Client: The target is nitrogen regulatory protein P-II from Acaryochloris, with this sequence: MAQMRTITAFIRPQQCDQVKLVLVQLGIIDITLSDVKGFGRQQGSLQQYRGSDAEIRLHRKLKVEVKVDEEMVAPVVEKITFAARTGQVGDGKIFVSPLQKVVQVRTGEERVELA

The starting design is a 64-residue minibinder: MKKYSIDIFIPIDDTDEQKNELIDLVLNAKRKYKREEELAKALRRAKEIIIEKYGINPDVYLLN

This is the structural model for those sequences.
């Protein structure tokens, strides 16, 4: 069985259409989109948030989640990166993670990652 | 001394209560656990607590 990966991209909402287009062009149609608030810091920054002020700003992001075969990870990450990039701080991040198990809710059928 | 980055993404319809509790759990885990594996496990538990208590699913990532 081919290894599957989950690609989770947090991007600027303004780049949604561009990212959707490149994913569709790659043949990826099962795309999950959701609105989120994101914040992240170097390890010390979270301490500052707790200690001082509500001025740490949450930035609205679009969460884009797709599941792909491992061989597609590199081209998908590259296309999302290009489509979502503005060059400014806050462009977002893409996380690639193993897909350990898939369970079909309707049937209970399971797929488990094999070595 | 190891440096870690923790990225948090919360559904946009969260409340200050949900957000603040998650942040407190993350900060407590960061203070308590210095080894990466232990910290990662604590962050997964923090996520589970928020899901069980509030029914929202935050994303929490540990990066080094």
């Amino acid at each position: 069985m081919a290894q599957m990966r989950t690609i989770t991209a947090f991007i600027r909402p303004q780049q949604c259409d561009q990212v959707k287009l490149v994913l569709v062009q790659l043949g990826i149609i099962d795309i999950t989109l959701s609105d989120v608030k994101g914040f992240g810091r170097q390890q010390g920054s979270l301490q500052q948030y707790r200690g001082s002020d509500a001025e740490i700003r949450l930035h609205r992001k679009l969460k884009v989640e797709v599941k792909v075969d491992e061989e597609m990870v590199a081209p998908v990450v590259e296309k999302i990166t290009f489509a979502a990039r503005t060059g400014q701080v806050g462009d977002g991040k893409i996380f690639v993670s193993p897909l350990q198990k898939v369970v079909q809710v309707r049937t209970g059928e399971e797929r488990v990652e094999l070595a | 001394m190891k440096k870690y980055s923790i990225d948090i993404f919360i559904p946009i319809d969260d409340t200050d209560e949900q957000k603040n509790e998650l942040i407190d759990l993350v900060l407590n885990a960061k203070r308590k656990y210095k080894r990466e594996e232990e910290l990662a496990k604590a962050l997964r538990r923090a996520k589970e607590i928020i899901i069980e208590k509030y029914g929202i699913n935050p994303d929490v990532y540990l990066l080094n």

Where does it sit?

Consultant: Its first strand pairs with a target strand through backbone hydrogen bonds to target D35, K37 and F39. Its second strand covers target F10 and F95, and its first helix meets a target loop. All structures and binding changes here are computed predictions, unconfirmed by measurement. Each variant is compared with the template, the best design so far.

Client: Binder D7 forms a salt bridge with target K93, and binder L27 rests against target L46. Is D7->P with L27->E expected to increase affinity?

Consultant: No; a decrease is expected, and no reliable pose emerges. Proline may distort the strand, and glutamate may suit a leucine neighbour poorly, but their effects cannot be separated.

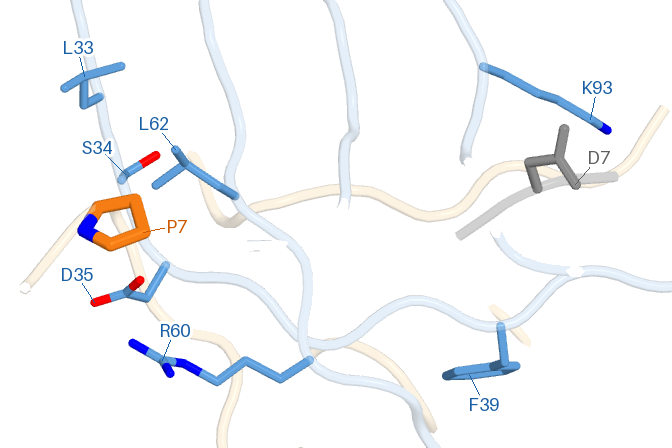
D7->P is overlaid on the template's pose, with the old side chain gray, the new one orange, and target residues including D35, F39 and K93 blue. The close-ups each come from a single predicted structure, whose polar contacts are dashed; a bond that most other predictions lack is treated as absent in the text.

Client: Binder I6, in the first strand, touches target L46. Is the I6->P variant a poorer binder?

Consultant: Yes, it is predicted to be poorer, with no dependable placement. Proline lacks an amide hydrogen and restricts the backbone, which probably disrupts the strand.

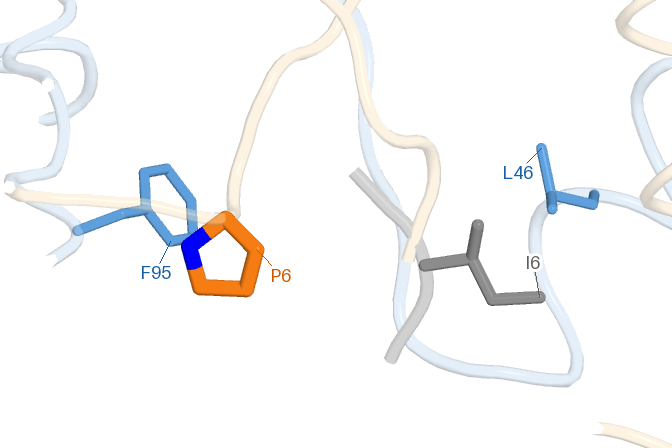
I6->P is overlaid on the template's pose beside target L46 and F95.

Client: Binder K3 has no steady contact, while F9 nestles among target F10, V36, G38 and F95. How would K3->T with F9->I change engagement?

Consultant: It weakens predicted engagement and leaves the pose uncertain. Losing the well-surrounded ring is a plausible cause, though neither substitution is tested alone.

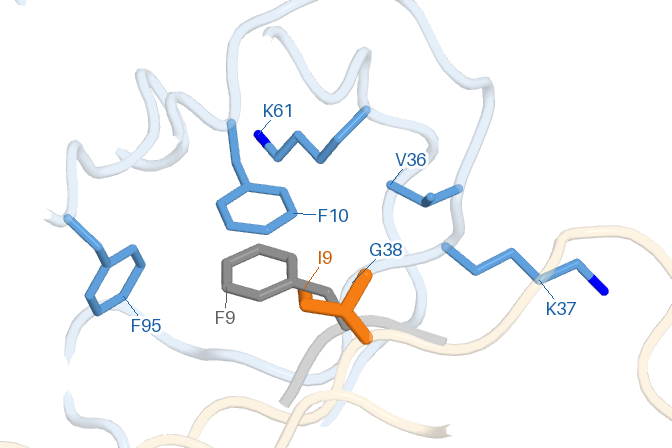
F9->I is shown with target F10, V36, G38 and F95.

Client: Binder I8 meets target F39 through both packing and backbone pairing. How would a binder carrying I8->Q fare?

Consultant: Likely worse than the template, with no clear pose. Glutamate can make the same backbone bonds, so I suspect the loss of a hydrophobic, strand-favoring side chain.

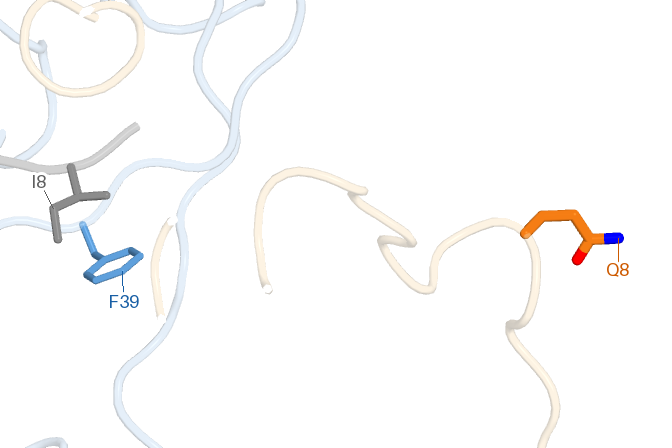
I8->Q is overlaid on the template's pose beside target F39.

Client: Does D7->L, replacing the salt-bridge partner of target K93, tend to improve or spoil binding?

Consultant: It seems to do neither in the predictions, so the template keeps D7. Leucine lies against target G40 and K93, and that packing may offset the lost charge pair.

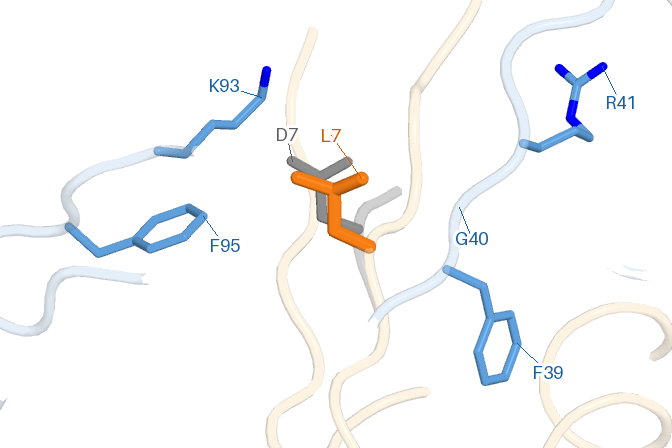
D7->L is shown with target G40, K93 and F95.

Client: Binder I8 pairs with target F39, and F9 fills the patch around target F10 and V36. Is I8->S with F9->Y expected to increase affinity?

Consultant: No; a decrease is expected, and the pose is unresolved. Serine offers less hydrophobic surface, and tyrosine's hydroxyl may be awkward to bury; either could be responsible.

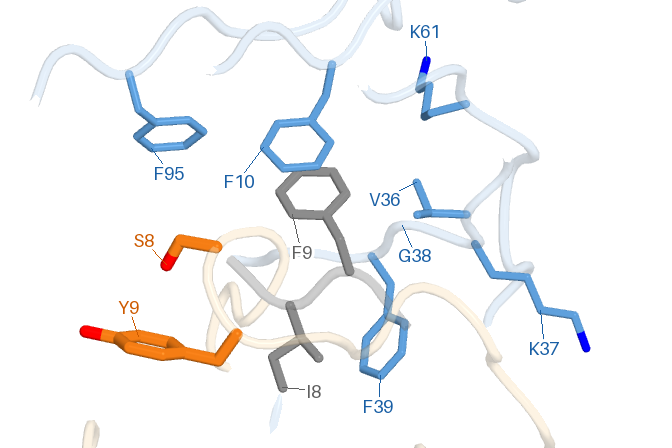
I8->S and F9->Y are overlaid on the template's pose near target F10, V36, F39 and F95.

Client: Binder P11 only grazes target D35 and V36. Is the P11->M variant a poorer binder?

Consultant: Yes, it is modelled as poorer, without a trustworthy pose. Such faint contacts do not explain this; proline may help shape the end of the strand.

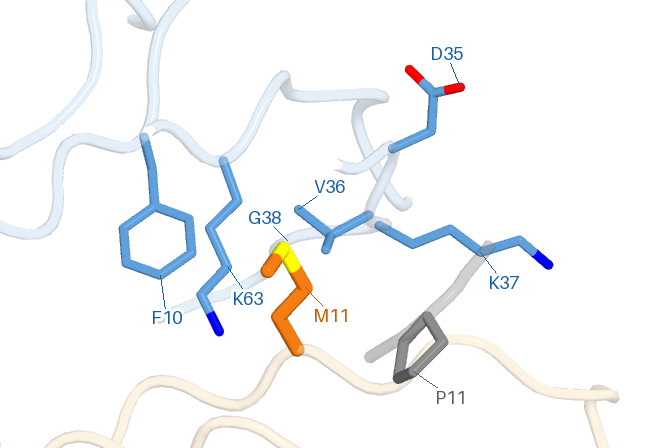
P11->M is overlaid on the template's pose near target D35, V36 and K37.

Client: Binder K30, in the first helix, just brushes target L46. How would K30->P change engagement?

Consultant: Predicted engagement weakens, and the binder has no settled placement. Proline probably disturbs the helix.

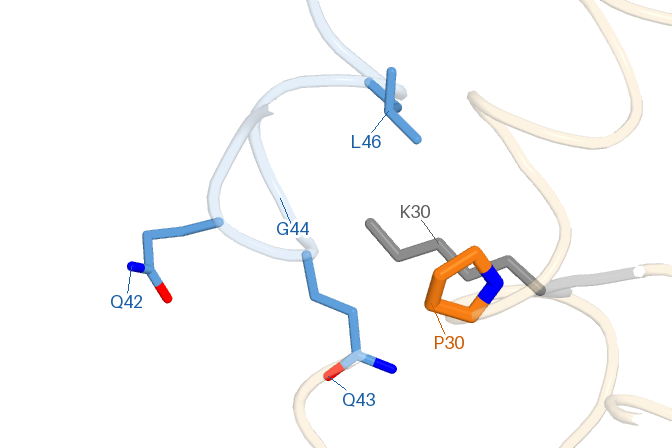
K30->P is overlaid on the template's pose near target Q42, Q43 and L46.

Client: Binder Y4, in a loop, has no steady target contact. How would Y4->Q fare?

Consultant: Likely worse than the template. No reliable pose emerges, and the template's contacts offer no explanation.

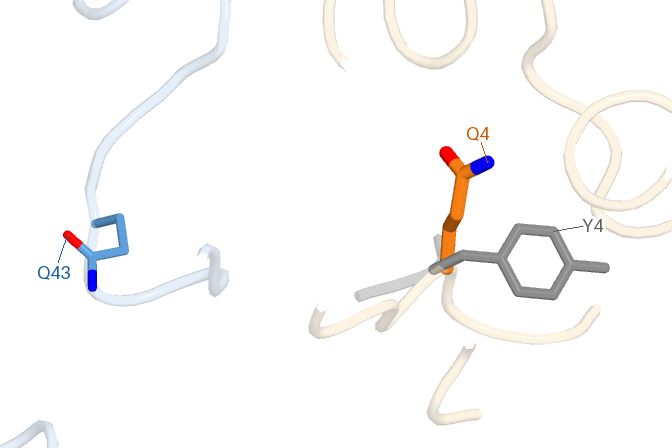
Y4->Q is shown with target Q43.

Client: Binder Y61, in the second strand, lies against target F10 and F95. Does Y61->M tend to improve or spoil binding?

Consultant: It is predicted to spoil it, leaving the pose uncertain. A flexible methionine may cover those two rings less well than another aromatic ring does.

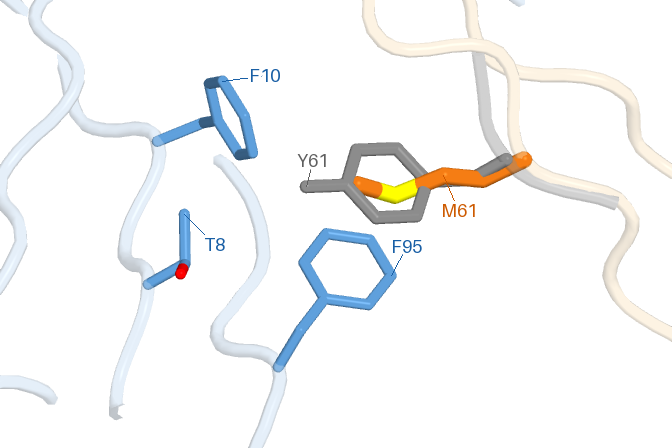
Y61->M is shown with target T8, F10 and F95.

Client: Is K30->L, replacing the lysine that brushes target L46, expected to increase affinity?

Consultant: Yes, an increase is expected, and this variant becomes the template. L30 rests against target Q43 and makes a backbone hydrogen bond to it, and binder Y33 gains such a bond too. Binder I6 trades its contact with target L46 for backbone pairing with target R41, which binder L27 now touches. Unlike proline, leucine suits a helix, and removing a positive charge near R41 may let this target segment settle closer.

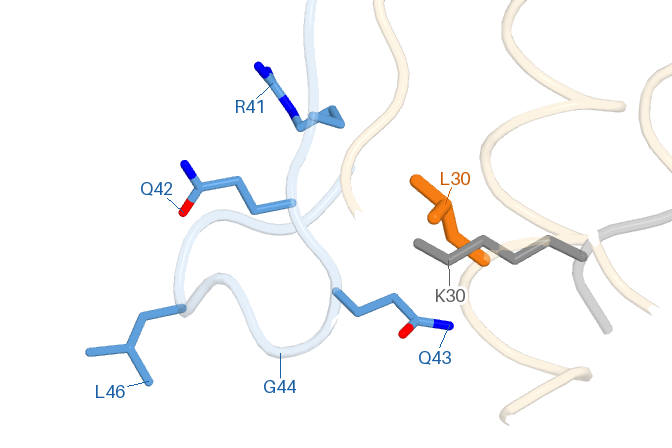
K30->L is shown with target R41, Q43 and L46.

Client: Binder K19, in the same helix, touches target L58. Is the K19->T variant a poorer binder than the new template?

Consultant: No, it is predicted to be better, and T19 joins L30 in the template. Threonine nestles against target K37 and hydrogen-bonds to it. Binder I10 also gains packing there, while F9 loses target F95. A small, neutral hydroxyl side chain probably suits K37 better than another lysine does.

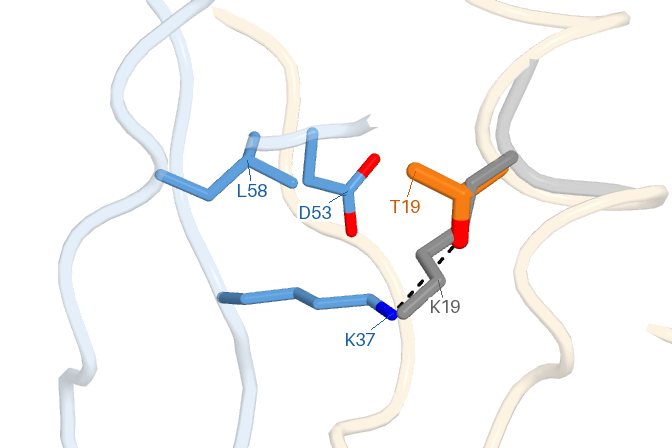
K19->T is shown with target K37, D53 and L58.

Client: Binder Y4 now makes backbone hydrogen bonds with target Q43, while D59 touches target F10 and forms a salt bridge with target K63. How would Y4->S with D59->H change engagement?

Consultant: It greatly weakens predicted engagement, and no dependable pose remains. Histidine probably forfeits the salt bridge, and serine may hold the loop less well, but their shares are unknown.

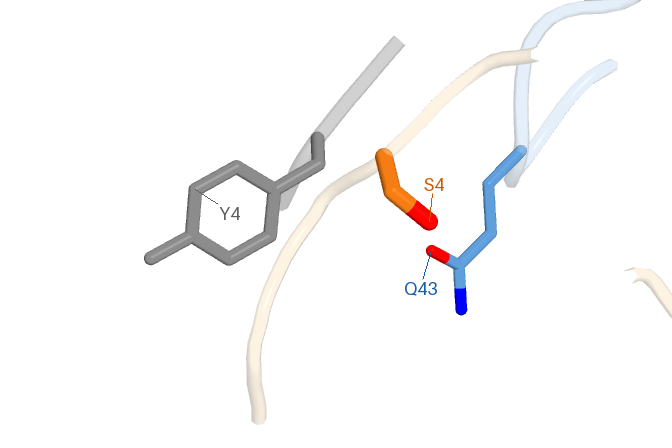
Y4->S is shown with target Q43.

Client: In this template, binder D14 makes a backbone hydrogen bond to target K37, and D24 has no steady contact. How would D14->A with D24->E fare?

Consultant: Likely better, so both substitutions enter the template. A14 keeps the bond, E24 has no steady partner, and binder L27 loses a contact with target Y49. These contacts do not explain the gain. Glutamate favors helices more than aspartate does, which may help, but neither substitution can be credited alone.

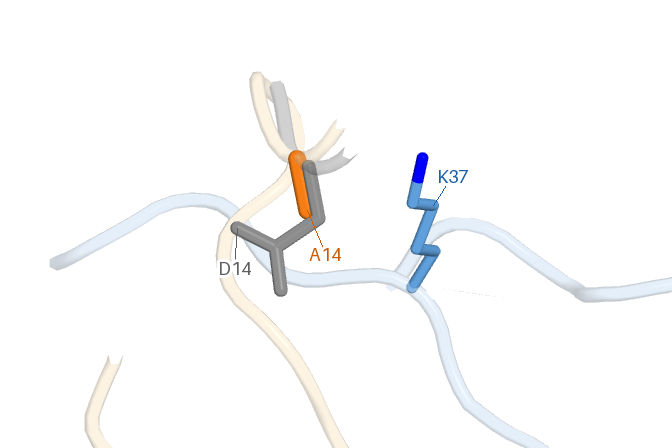
D14->A is shown with target K37.

Client: Binder F9 contacts target F10, V36 and G38, and Y61 covers target F10 and F95. Does F9->V with Y61->L tend to improve or spoil binding?

Consultant: It is predicted to spoil it severely, with no credible pose. Both replacements are hydrophobic, which suggests that this patch also needs the size or flatness of a ring.

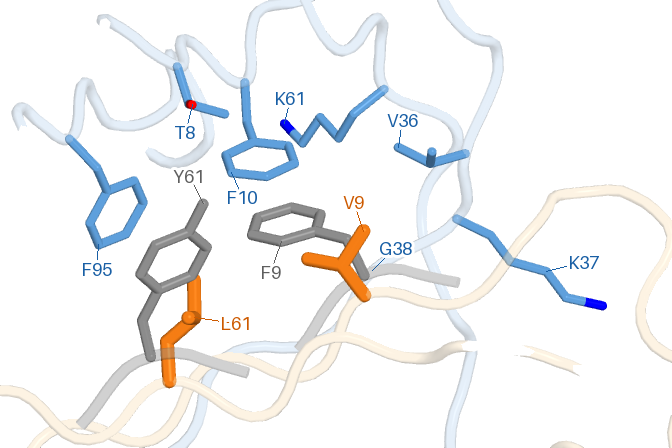
F9->V and Y61->L are shown with target F10, V36, G38 and F95.

Client: Binder A14, in a loop, has that backbone bond to target K37. Is A14->Y expected to increase affinity?

Consultant: No; a decrease is expected, so alanine stays. The bond persists and binder L27 and L30 gain contact with target L46, but binder I12 loses target R60. The bulky ring may shift the loop that carries I12.

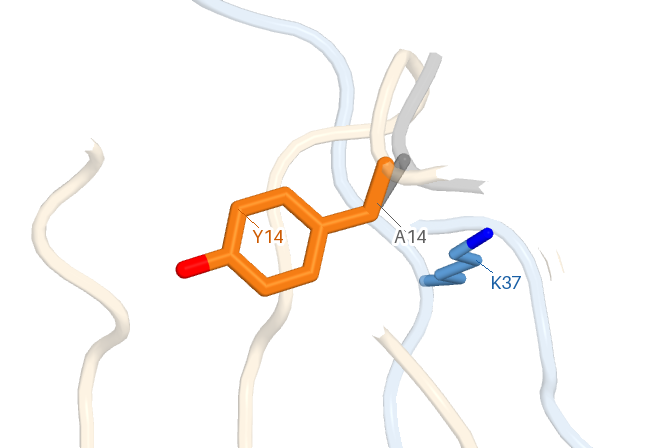
A14->Y is shown with target K37.

Client: Which design is best overall?

Consultant: The variant carrying D14->A, K19->T, D24->E and K30->L is predicted to bind far better than the start, with a confidently modelled interface. Its sequence is: MKKYSIDIFIPIDATDEQTNELIELVLNALRKYKREEELAKALRRAKEIIIEKYGINPDVYLLN

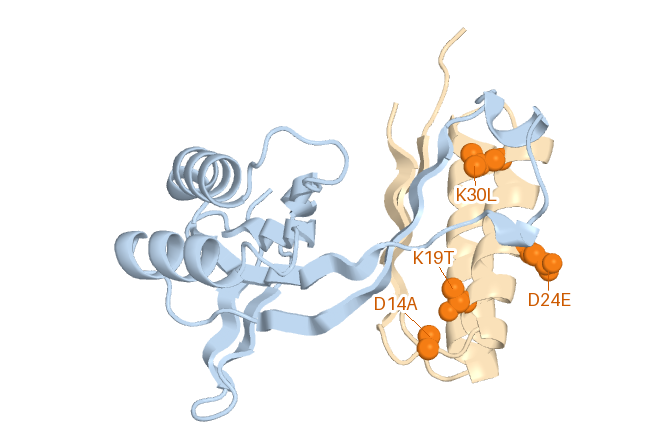
The final complex shows the target in pale blue and the binder in pale orange, with the side chains of binder A14, T19, E24 and L30 as orange spheres.

Client: What does this target want from a binder?

Consultant: The predictions favor extended backbone pairing, with binder Y4, I6, I8, I10 and I12 running along target Q43, R41, F39, K37 and D35. Side chains matter there too: tyrosine is favored at 4, hydrophobic isoleucine at 8 and proline at 11. Aromatic rings at binder 9 and 61 cover the patch around target F10, with acidic D59 beside target K63. On the helix, the predictions favor a small hydrogen-bonding residue at 19, facing target K37, and leucine at 30, facing target R41 and Q43. Position 7 accepts aspartate or leucine, and alanine at 14 with glutamate at 24 is favored as a pair.

They disfavor proline early in the first strand or at 30, polar residues at 8, nonaromatic replacements at 9 and 61, lysine at 19 or 30, and a bulky ring at 14.